Substitutions in a nanobody facing a bacterial peroxiredoxin

The surface covered here is a patch of helix and loop: two lysines give it positive charge, a proline and a tyrosine give it a greasy shoulder, and a nearby loop exposes backbone that can hydrogen-bond. It belongs to a bacterial thioredoxin-dependent peroxiredoxin, one of a family of enzymes that break down peroxides. The binder is a nanobody. Its structures and its binding outcomes alike are computed by a model, not measured. Residues are numbered sequentially along each chain, not by an antibody scheme.

Target sequence: MKKIYLLFITLFTVLFQSNAQDVAQTANDINPLLIGQNIPEVLLKTADNKEVSLIDMVKKQPTVIVFYRGGWCPYCNKQLSGLGKISADLVEMGYQILAISPDKPENLQVTFEKHKMTYTLLSDSKMDAARKFGIAFQVDDATLEKYKSYNIDLVDASGNSHNQLPVPSVFFVDKTGEIKFEYVNPDYSVRISDSLLMSAAKSLLEEN
Starting binder sequence: EVQLVESGGGLVQAGGSLRLSCVASGIDDDLYQMAWYRQPPGNERDWVATINDWGASYADSVKGRFTVSRDNAKNTLYLQMNSLEPEDTATYYCWDMLNDIWGQGTLVTVSS

The two are predicted to dock like this:
Amino acid sequence: MKKIYLLFITLFTVLFQSNAQDVAQTANDINPLLIGQNIPEVLLKTADNKEVSLIDMVKKQPTVIVFYRGGWCPYCNKQLSGLGKISADLVEMGYQILAISPDKPENLQVTFEKHKMTYTLLSDSKMDAARKFGIAFQVDDATLEKYKSYNIDLVDASGNSHNQLPVPSVFFVDKTGEIKFEYVNPDYSVRISDSLLMSAAKSLLEEN
Amino acid sequence: EVQLVESGGGLVQAGGSLRLSCVASGIDDDLYQMAWYRQPPGNERDWVATINDWGASYADSVKGRFTVSRDNAKNTLYLQMNSLEPEDTATYYCWDMLNDIWGQGTLVTVSS
């Protein structure tokens, strides 16, 4: 009798703790993973709807992970265009580049012929990666109403009803899955500069 | 400092075609994400099309008839409008979504 009650109490508390840590109320309330921590296992989707493991990809080479809000976001569009211009240099230095958003896989299918992109787009449509990295937040009703006036529908963009977004972030992760550098800014209009990104990339290689 | 100027509006018969232009000036960057909206007489402004580096999207009412494109070398956004219907009568506006700047609009009138 007593052993059964203790098992139920322990299981119950673990379940509550897991739910309470997943999604911040605002972008400023996030609790991102820190330098020195290991990235979690997450499953993501490619543009052709194939499942991939983030850990399996990271183990292949040093990785730059870019979380962005989606293709509907003009600041994200500008950032990814700039990233396309420097991605060949990062690849030559030995990095792979993974750009992750809540956009559903079919929204990742864009023609990059004029840009010849050298980075990979991955779908986190259910917000699993953003939650486990501690950068997910719930979009408030006032902001959702404003997005409606701009013809931005987060439910349609992700294919899910969560109305959540990641705080735009960059993580440099080594082949063991350890975070070596991060840039996390709750102000979605501000992104890491290309020069700071390249300086971080160069400095981390020199530490080896 | 960013200014958008639409042109190419006018009177056209149903079934006809028009090409709208939106010329941007004072731009420091490329045209990363641009949109067309229209305001029918006595109505609210409705979304028509959006274009960025990843492609174009369209309102259901214009799919297959309208095509958005851009020429970043000329800082110009285009809207090719084919198979025009009287319901397409509106003032058409371009929008630079990054800078949150609207043009003054160009009137399109489609007669029966």
């Amino acid at each position: 009798m007593k052993k059964i009650y203790l098992l139920f109490i322990t299981l119950f508390t673990v379940l509550f703790q897991s739910n309470a840590q997943d999604v911040a109320q605002t972008a400023n309330d996030i609790n991102p993973l820190l330098i020195g921590q290991n990235i979690p296992e997450v499953l993501l989707k490619t543009a052709d709807n194939k499942e991939v493991s983030l850990i399996d990809m990271v183990k292949k080479q040093p990785t730059v992970i870019v979380f962005y809000r989606g293709g509907w976001c003009p600041y994200c569009n500008k950032q990814l265009s700039g990233l396309g211009k420097i991605s060949a240099d990062l690849v030559e230095m030995g990095y792979q580049i993974l750009a992750i958003s809540p956009d559903k896989p079919e929204n990742l299918q864009v023609t990059f012929e004029k840009h010849k992109m050298t980075y990979t787009l991955l779908s986190d449509s259910k917000m699993d990666a953003a939650r486990k990295f501690g950068i997910a937040f719930q979009v408030d009703d006032a902001t959702l109403e404003k997005y409606k006036s701009y013809n931005i529908d987060l439910v349609d963009a992700s294919g899910n009803s969560h109305n959540q977004l990641p705080v735009p972030s960059v993580f440099f992760v080594d082949k063991t899955g350890e975070i070596k550098f991060e840039y996390v800014n709750p102000d979605y209009s501000v992104r890491i500069s290309d020069s700071l990104l390249m300086s971080a990339a160069k400095s981390l290689l020199e530490e080896n | 400092e960013v200014q958008l100027v639409e042109s190419g509006g006018g009177l056209v018969q149903a079934g006809g075609s028009l090409r709208l232009s939106c010329v941007a000036s004072g731009i420091d960057d490329d045209l990363y994400q641009m949109a067309w909206y229209r305001q029918p007489p006595g109505n609210e402004r409705d979304w028509v099309a959006t274009i960025n580096d990843w492609g174009a999207s369209y309102a259901d009412s214009v799919k297959g008839r309208f095509t958005v494109s851009r020429d970043n070398a000329k800082n110009t956004l285009y809207l090719q409008m084919n198979s025009l219907e009287p319901e397409d009568t509106a003032t058409y506006y371009c929008w630079d979504m990054l800078n949150d700047i609207w043009g003054q609009g160009t009137l399109v009138t489609v007669s029966s």

In the starting model, the binder's first loop places Asp29 in a salt bridge with target Lys78 and Gln33 near target Trp72, Pro74 and Asn77. The second loop lays Trp54 over target Tyr68, Gly71, Leu80, Val110 and Phe112. The third sets Trp95 against target Tyr150 and Leu98 against target Pro74 and Tyr75. Below, the parent is the strongest predicted design so far, and a variant replaces it only if predicted to bind better.

1. What happens when Gln33 in the first loop is shortened, Gln33 to Asn? The glutamine side chain hydrogen-bonds to the backbone of target Trp72 and to Asn77, and rests on Pro74. The variant is expected to be a stronger binder, and becomes the parent. Asn33 keeps all those contacts, while binder Asn52 loses its hydrogen bond to the backbone of Gly71. The contacts therefore don't explain the gain; they show only that the shorter amide can do the same work.

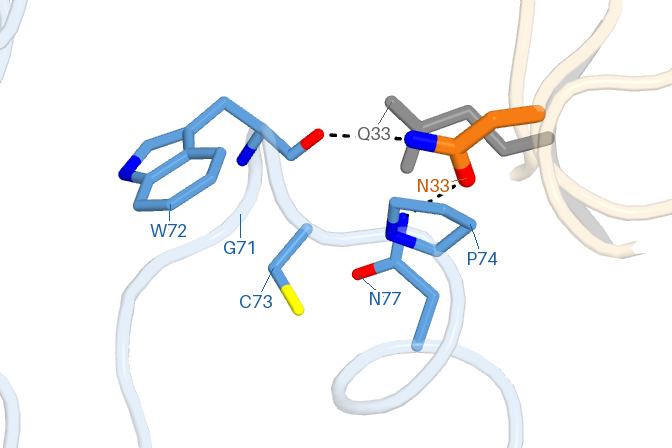
Close-up of Gln33 to Asn, with the old side chain gray, the new one orange, and target residues including Trp72, Pro74 and Asn77 blue. Here and below, any dashes link polar atoms that lie close in one sampled model; a bond that most other predictions lack is treated as absent in the text.

2. Can two aromatic residues be exchanged together, Tyr32 to Val in the first loop and Trp95 to Tyr in the third? Tyr32 lies against target Asn77 and Lys78, and Trp95 against target Tyr150. A much weaker binder is expected, so the parent stays. The model finds no reliable placement for either new side chain. Loss of aromatic surface may contribute, but the pair cannot be separated here.

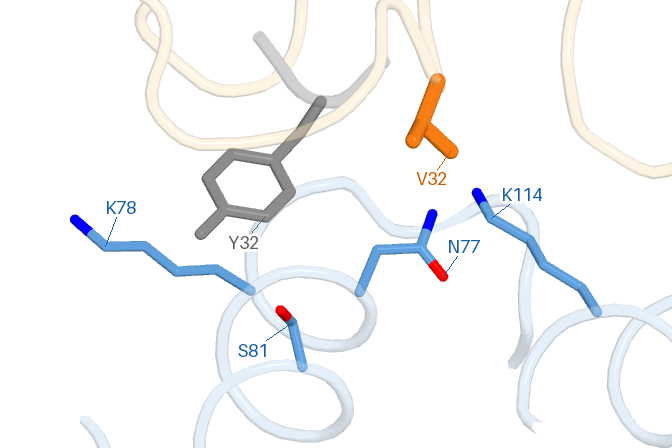
Close-up of Tyr32 to Val beside target Asn77, Lys78 and Ser81.

3. What if Trp54, in the second loop, gives way to a charged chain, Trp54 to Arg? In the parent the tryptophan covers target Gly71, Asn77, Leu80 and Thr111. The variant is predicted to bind far more weakly, and is set aside. No dependable bound arrangement emerges for Arg54. Probably a flexible, charged chain is a poor substitute for a broad aromatic face.

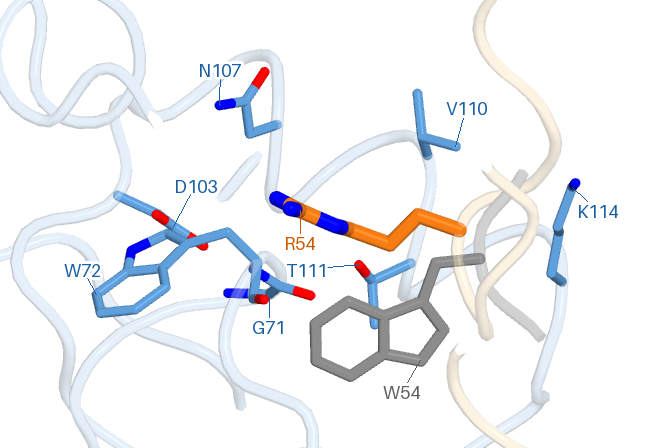
Close-up of Trp54 to Arg, the variant laid onto the earlier design's pose, with target Gly71, Val110 and Thr111 among the residues drawn.

4. How much side chain does position 98 in the third loop need? Leu98 to Ala tests it. Leu98 packs against target Pro74 and Tyr75, and its backbone hydrogen-bonds to Tyr75. Expected binding falls sharply, and the parent is kept. The model is unsure where Ala98 would sit. Alanine is still nonpolar but much smaller, so lost greasy contact is a likely cause.

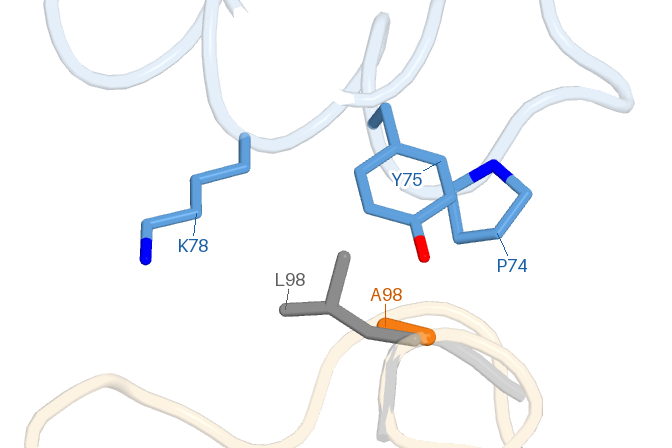
Close-up of Leu98 to Ala, the variant laid onto the earlier design's pose, near target Pro74, Tyr75 and Lys78.

5. Could the large side chain move from one loop to another, with Asn33 to Trp and Trp54 to Asn made together? Asn33 hydrogen-bonds to the Trp72 backbone and to Asn77 on the target and touches Pro74; Trp54 covers Gly71, Asn77, Leu80 and Thr111. The double variant is expected to be a much weaker binder, and the parent remains. Neither new residue has a trustworthy position. The swap removes an amide from one site and a wide ring from the other, and the result doesn't say which matters more.

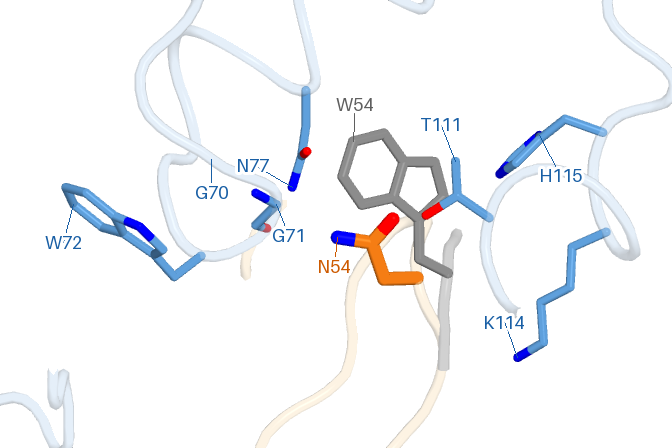
Close-up of Trp54 to Asn, the variant laid onto the earlier design's pose, with target Gly71, Asn77 and Thr111 among the residues drawn.

6. Does position 33 accept a ring, as in Asn33 to Phe? The asparagine holds the same two hydrogen bonds, to the backbone of target Trp72 and to Asn77, and its contact with Pro74. Here too a much weaker binder is expected, and the parent is unchanged. Phe33 gets no well-defined pose. Its side chain cannot hydrogen-bond, which plausibly leaves polar partners unsatisfied.

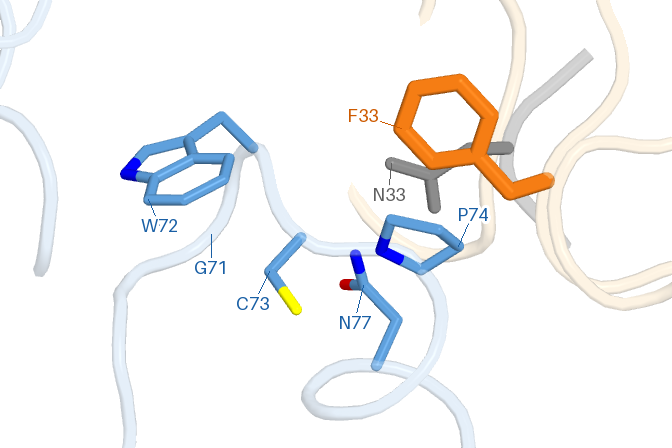
Close-up of Asn33 to Phe beside target Trp72, Pro74 and Asn77.

7. Is a greasy, branched side chain enough at position 32? Tyr32 to Ile asks this alone. Tyr32 rests on target Asn77 and Lys78. The variant looks much weaker by prediction, so the parent carries on. Ile32 isn't placed with any confidence. Isoleucine is nonpolar but has no ring, so the aromatic face of tyrosine is probably what is missed.

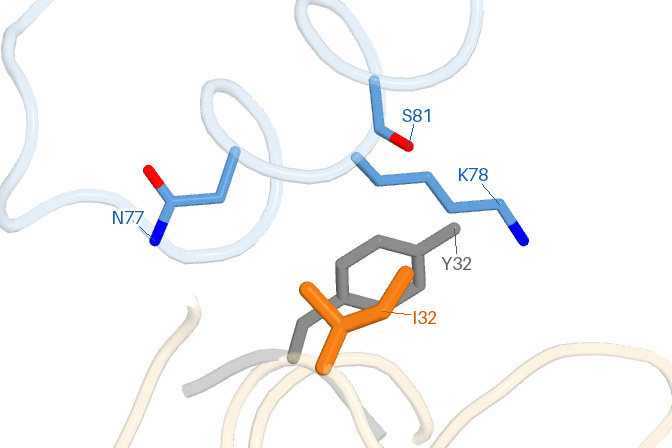
Close-up of Tyr32 to Ile beside target Asn77, Lys78 and Ser81.

8. What does the charge at position 29 contribute? Asp29 to Phe removes it. The aspartate forms a salt bridge with target Lys78. The expected result is a far weaker binder, and the substitution is dropped. The model offers no firm pose for Phe29. A neutral ring cannot answer the lysine's positive charge, which is the likely reason.

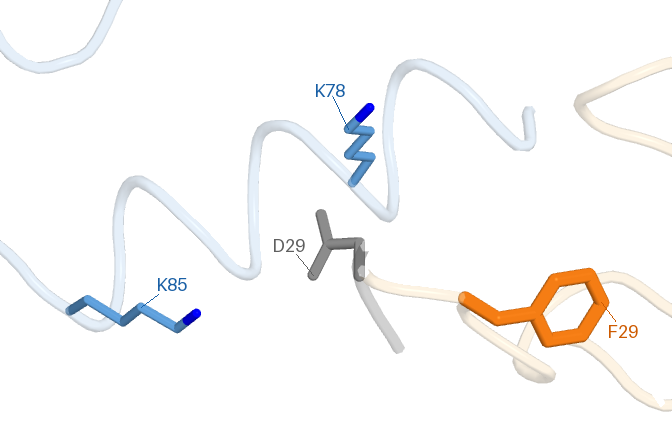
Close-up of Asp29 to Phe beside target Lys78 and Lys85.

9. What does Asn33 to Trp do on its own, with Trp54 left in place? The asparagine still bonds to the Trp72 backbone and to Asn77 of the target and touches Pro74. The variant is expected to be a much weaker binder, and the parent holds. Trp33 has no clear bound position. So this substitution alone is enough for a large predicted loss; its bulk in place of a small amide is a plausible cause.

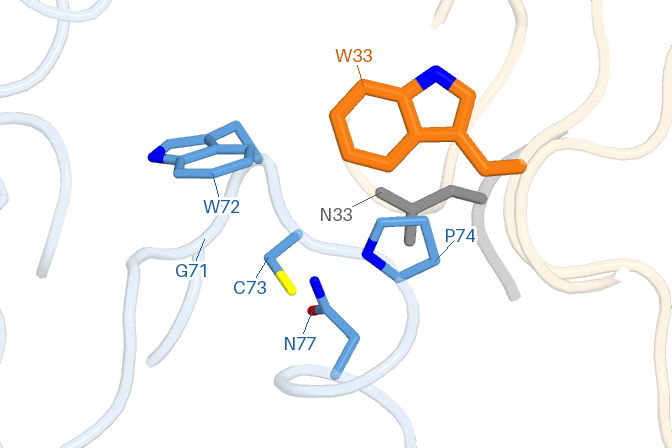
Close-up of Asn33 to Trp beside target Trp72, Pro74 and Asn77.

10. Can a residue with no steady contact be put to use? Gly55, in the second loop, is such a residue, and the substitution is Gly55 to Val. A stronger binder is expected, and this variant becomes the parent. Val55 packs against target Asn107. Elsewhere Asn33 and Asn52 gain hydrogen bonds to the Gly71 backbone, and the backbone of Asp53 gains one to Asn77, while Tyr37 and the backbone of Leu98 each lose one. The new side chain probably helps by adding contact where glycine has none to offer.

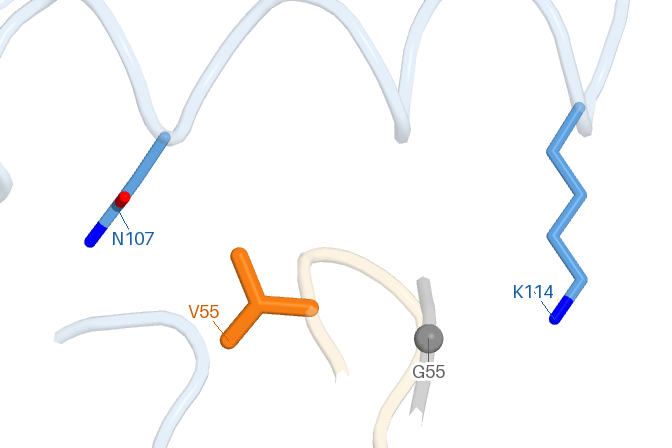
Close-up of Gly55 to Val beside target Asn107 and Lys114.

11. Do smaller nonpolar side chains serve in place of two tryptophans, with Trp54 to Phe and Trp95 to Leu together? Trp54 now covers target Tyr68, Gly71 and Leu80, and Trp95 packs on Tyr150. The pair is predicted to bind far more weakly, leaving the parent in place. Leu95 still touches Tyr150, but Phe54 shifts to Asn77, Leu80, Thr111 and His115, giving up Tyr68 and Gly71. Reduced aromatic surface may be to blame, though the two effects are mixed.

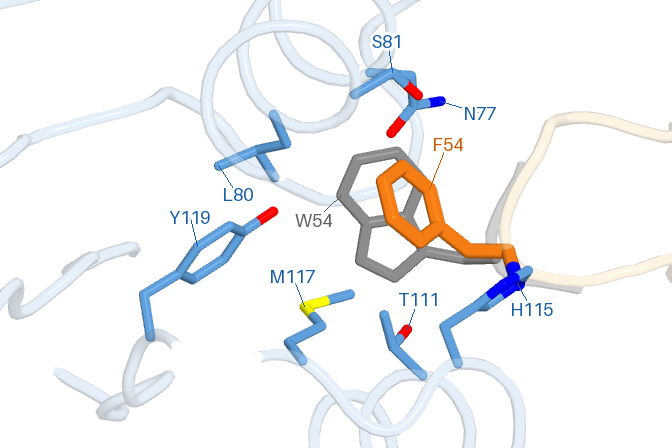
Close-up of Trp54 to Phe, the old binder laid onto the new pose, with target Asn77, Leu80, Thr111 and His115 among the residues drawn.

12. And Trp54 to Phe alone? The tryptophan's contacts are the same: target Tyr68, Gly71 and Leu80. The single variant is also expected to be a much weaker binder, and the parent stands. Phe54 reaches only Asn77 and Leu80, Tyr32 loses its contacts with Asn77 and Ser81, and Asn33 loses its bond to the Gly71 backbone. This substitution is thus sufficient for a large predicted loss, probably because phenylalanine's ring is smaller.

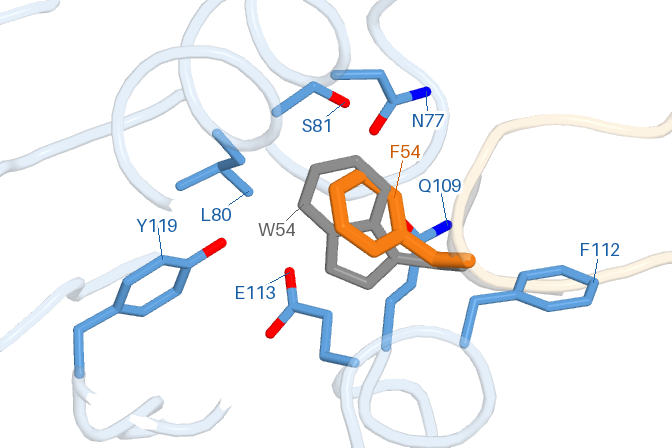
Close-up of Trp54 to Phe, the old binder laid onto the new pose, with target Asn77, Leu80 and Phe112 among the residues drawn.

13. What if the first loop keeps its charge but loses its amide, through Asp29 to Glu with Asn33 to Val? In the parent Asp29 sits only loosely near target Lys78 and Lys85, while Asn33 bonds to the backbone of Gly71 and Trp72 and to Asn77, and packs on Pro74 and Asn77. A much weaker binder is expected, and neither substitution is kept. Glu29 does form a salt bridge with Lys78; Val33 still packs on Pro74 and Asn77 but makes no hydrogen bonds. Those lost bonds are the likelier cause, although the glutamate's own effect is not isolated.

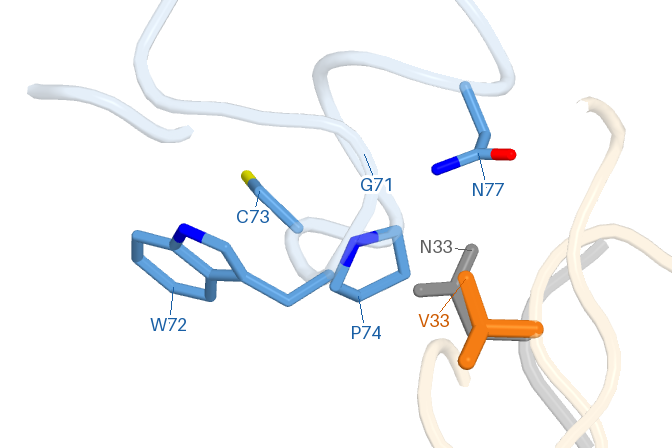
Close-up of Asn33 to Val beside target Gly71, Trp72, Pro74 and Asn77.

14. Would a ring with a polar tip suit position 29, as in Asp29 to Tyr? The aspartate is still loosely placed near target Lys78 and Lys85. Predicted binding drops by a wide margin, and the parent is retained. Where Tyr29 would settle is left unresolved. The simplest reading is that tyrosine, normally neutral, lacks the negative charge that suits two lysines.

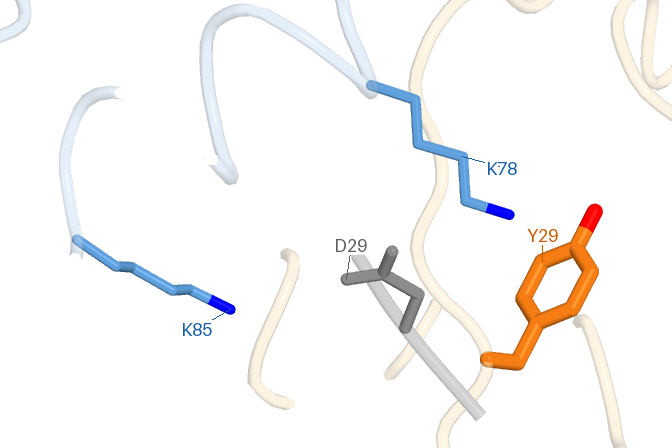
Close-up of Asp29 to Tyr beside target Lys78 and Lys85.

15. What follows from changing both neighbors of Trp54, Asp53 to Met and Val55 to His? Asp53 forms a salt bridge with target Lys114 and packs on Asn77, to which its backbone also hydrogen-bonds; Val55 packs on Asn107. The double variant is expected to be a stronger binder, and both substitutions are carried forward. Met53 gives up the salt bridge but keeps the backbone bond and packs on Asn77, Leu80 and Ser81. His55 keeps Asn107 and adds a hydrogen bond to the Gln109 backbone. The added contacts may outweigh the lost charge pair, but credit can't be divided between the two.

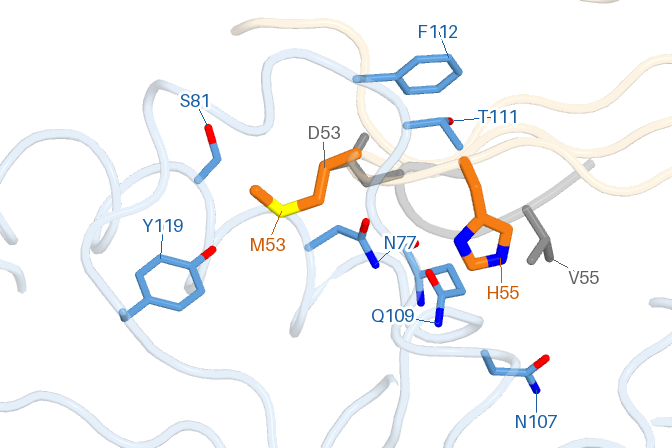
Close-up of Asp53 to Met and Val55 to His, with target Asn77, Ser81, Asn107 and Gln109 among the residues drawn.

The overall best is this last design, which differs from the start by Gln33 to Asn, Asp53 to Met and Gly55 to His. It is expected to be a far stronger binder than the starting design.

Final binder sequence: EVQLVESGGGLVQAGGSLRLSCVASGIDDDLYNMAWYRQPPGNERDWVATINMWHASYADSVKGRFTVSRDNAKNTLYLQMNSLEPEDTATYYCWDMLNDIWGQGTLVTVSS

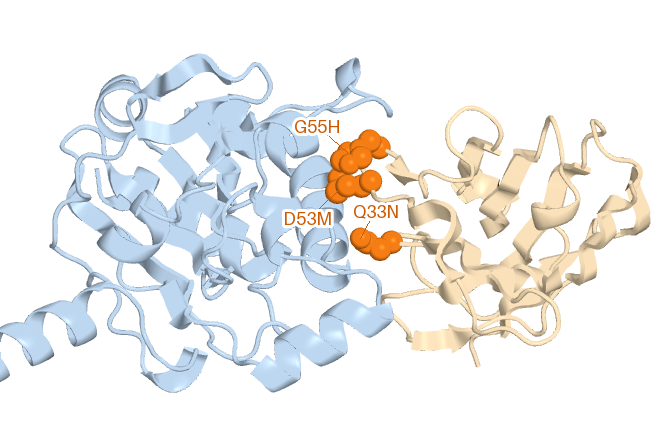
The whole final complex, with the target pale blue, the binder pale orange, and the side chains that differ from the start shown as orange spheres.

What does this target want from a binder? The predictions favor a negative charge at position 29, facing target Lys78 and Lys85; the neutral rings tried there fare badly, and glutamate is untested alone. Position 32 favors an aromatic side chain over target Asn77 and Lys78, not a branched aliphatic one. Position 33 favors a small amide that bonds to the backbone of the Gly71 and Trp72 loop and to Asn77; bulky rings are best avoided, and valine looks poor in the one pairing tried.

Position 54 most clearly favors tryptophan, since even phenylalanine alone brings a large predicted loss. Position 98 favors leucine's bulk against target Pro74 and Tyr75. Position 55 favors a side chain over bare glycine, with histidine promising beside target Asn107 and Gln109. Methionine at 53 is promising too, but it was tried only together with that histidine. Trp95 faces target Tyr150 and is sensibly kept, yet it was changed only alongside other residues, so its own weight remains open.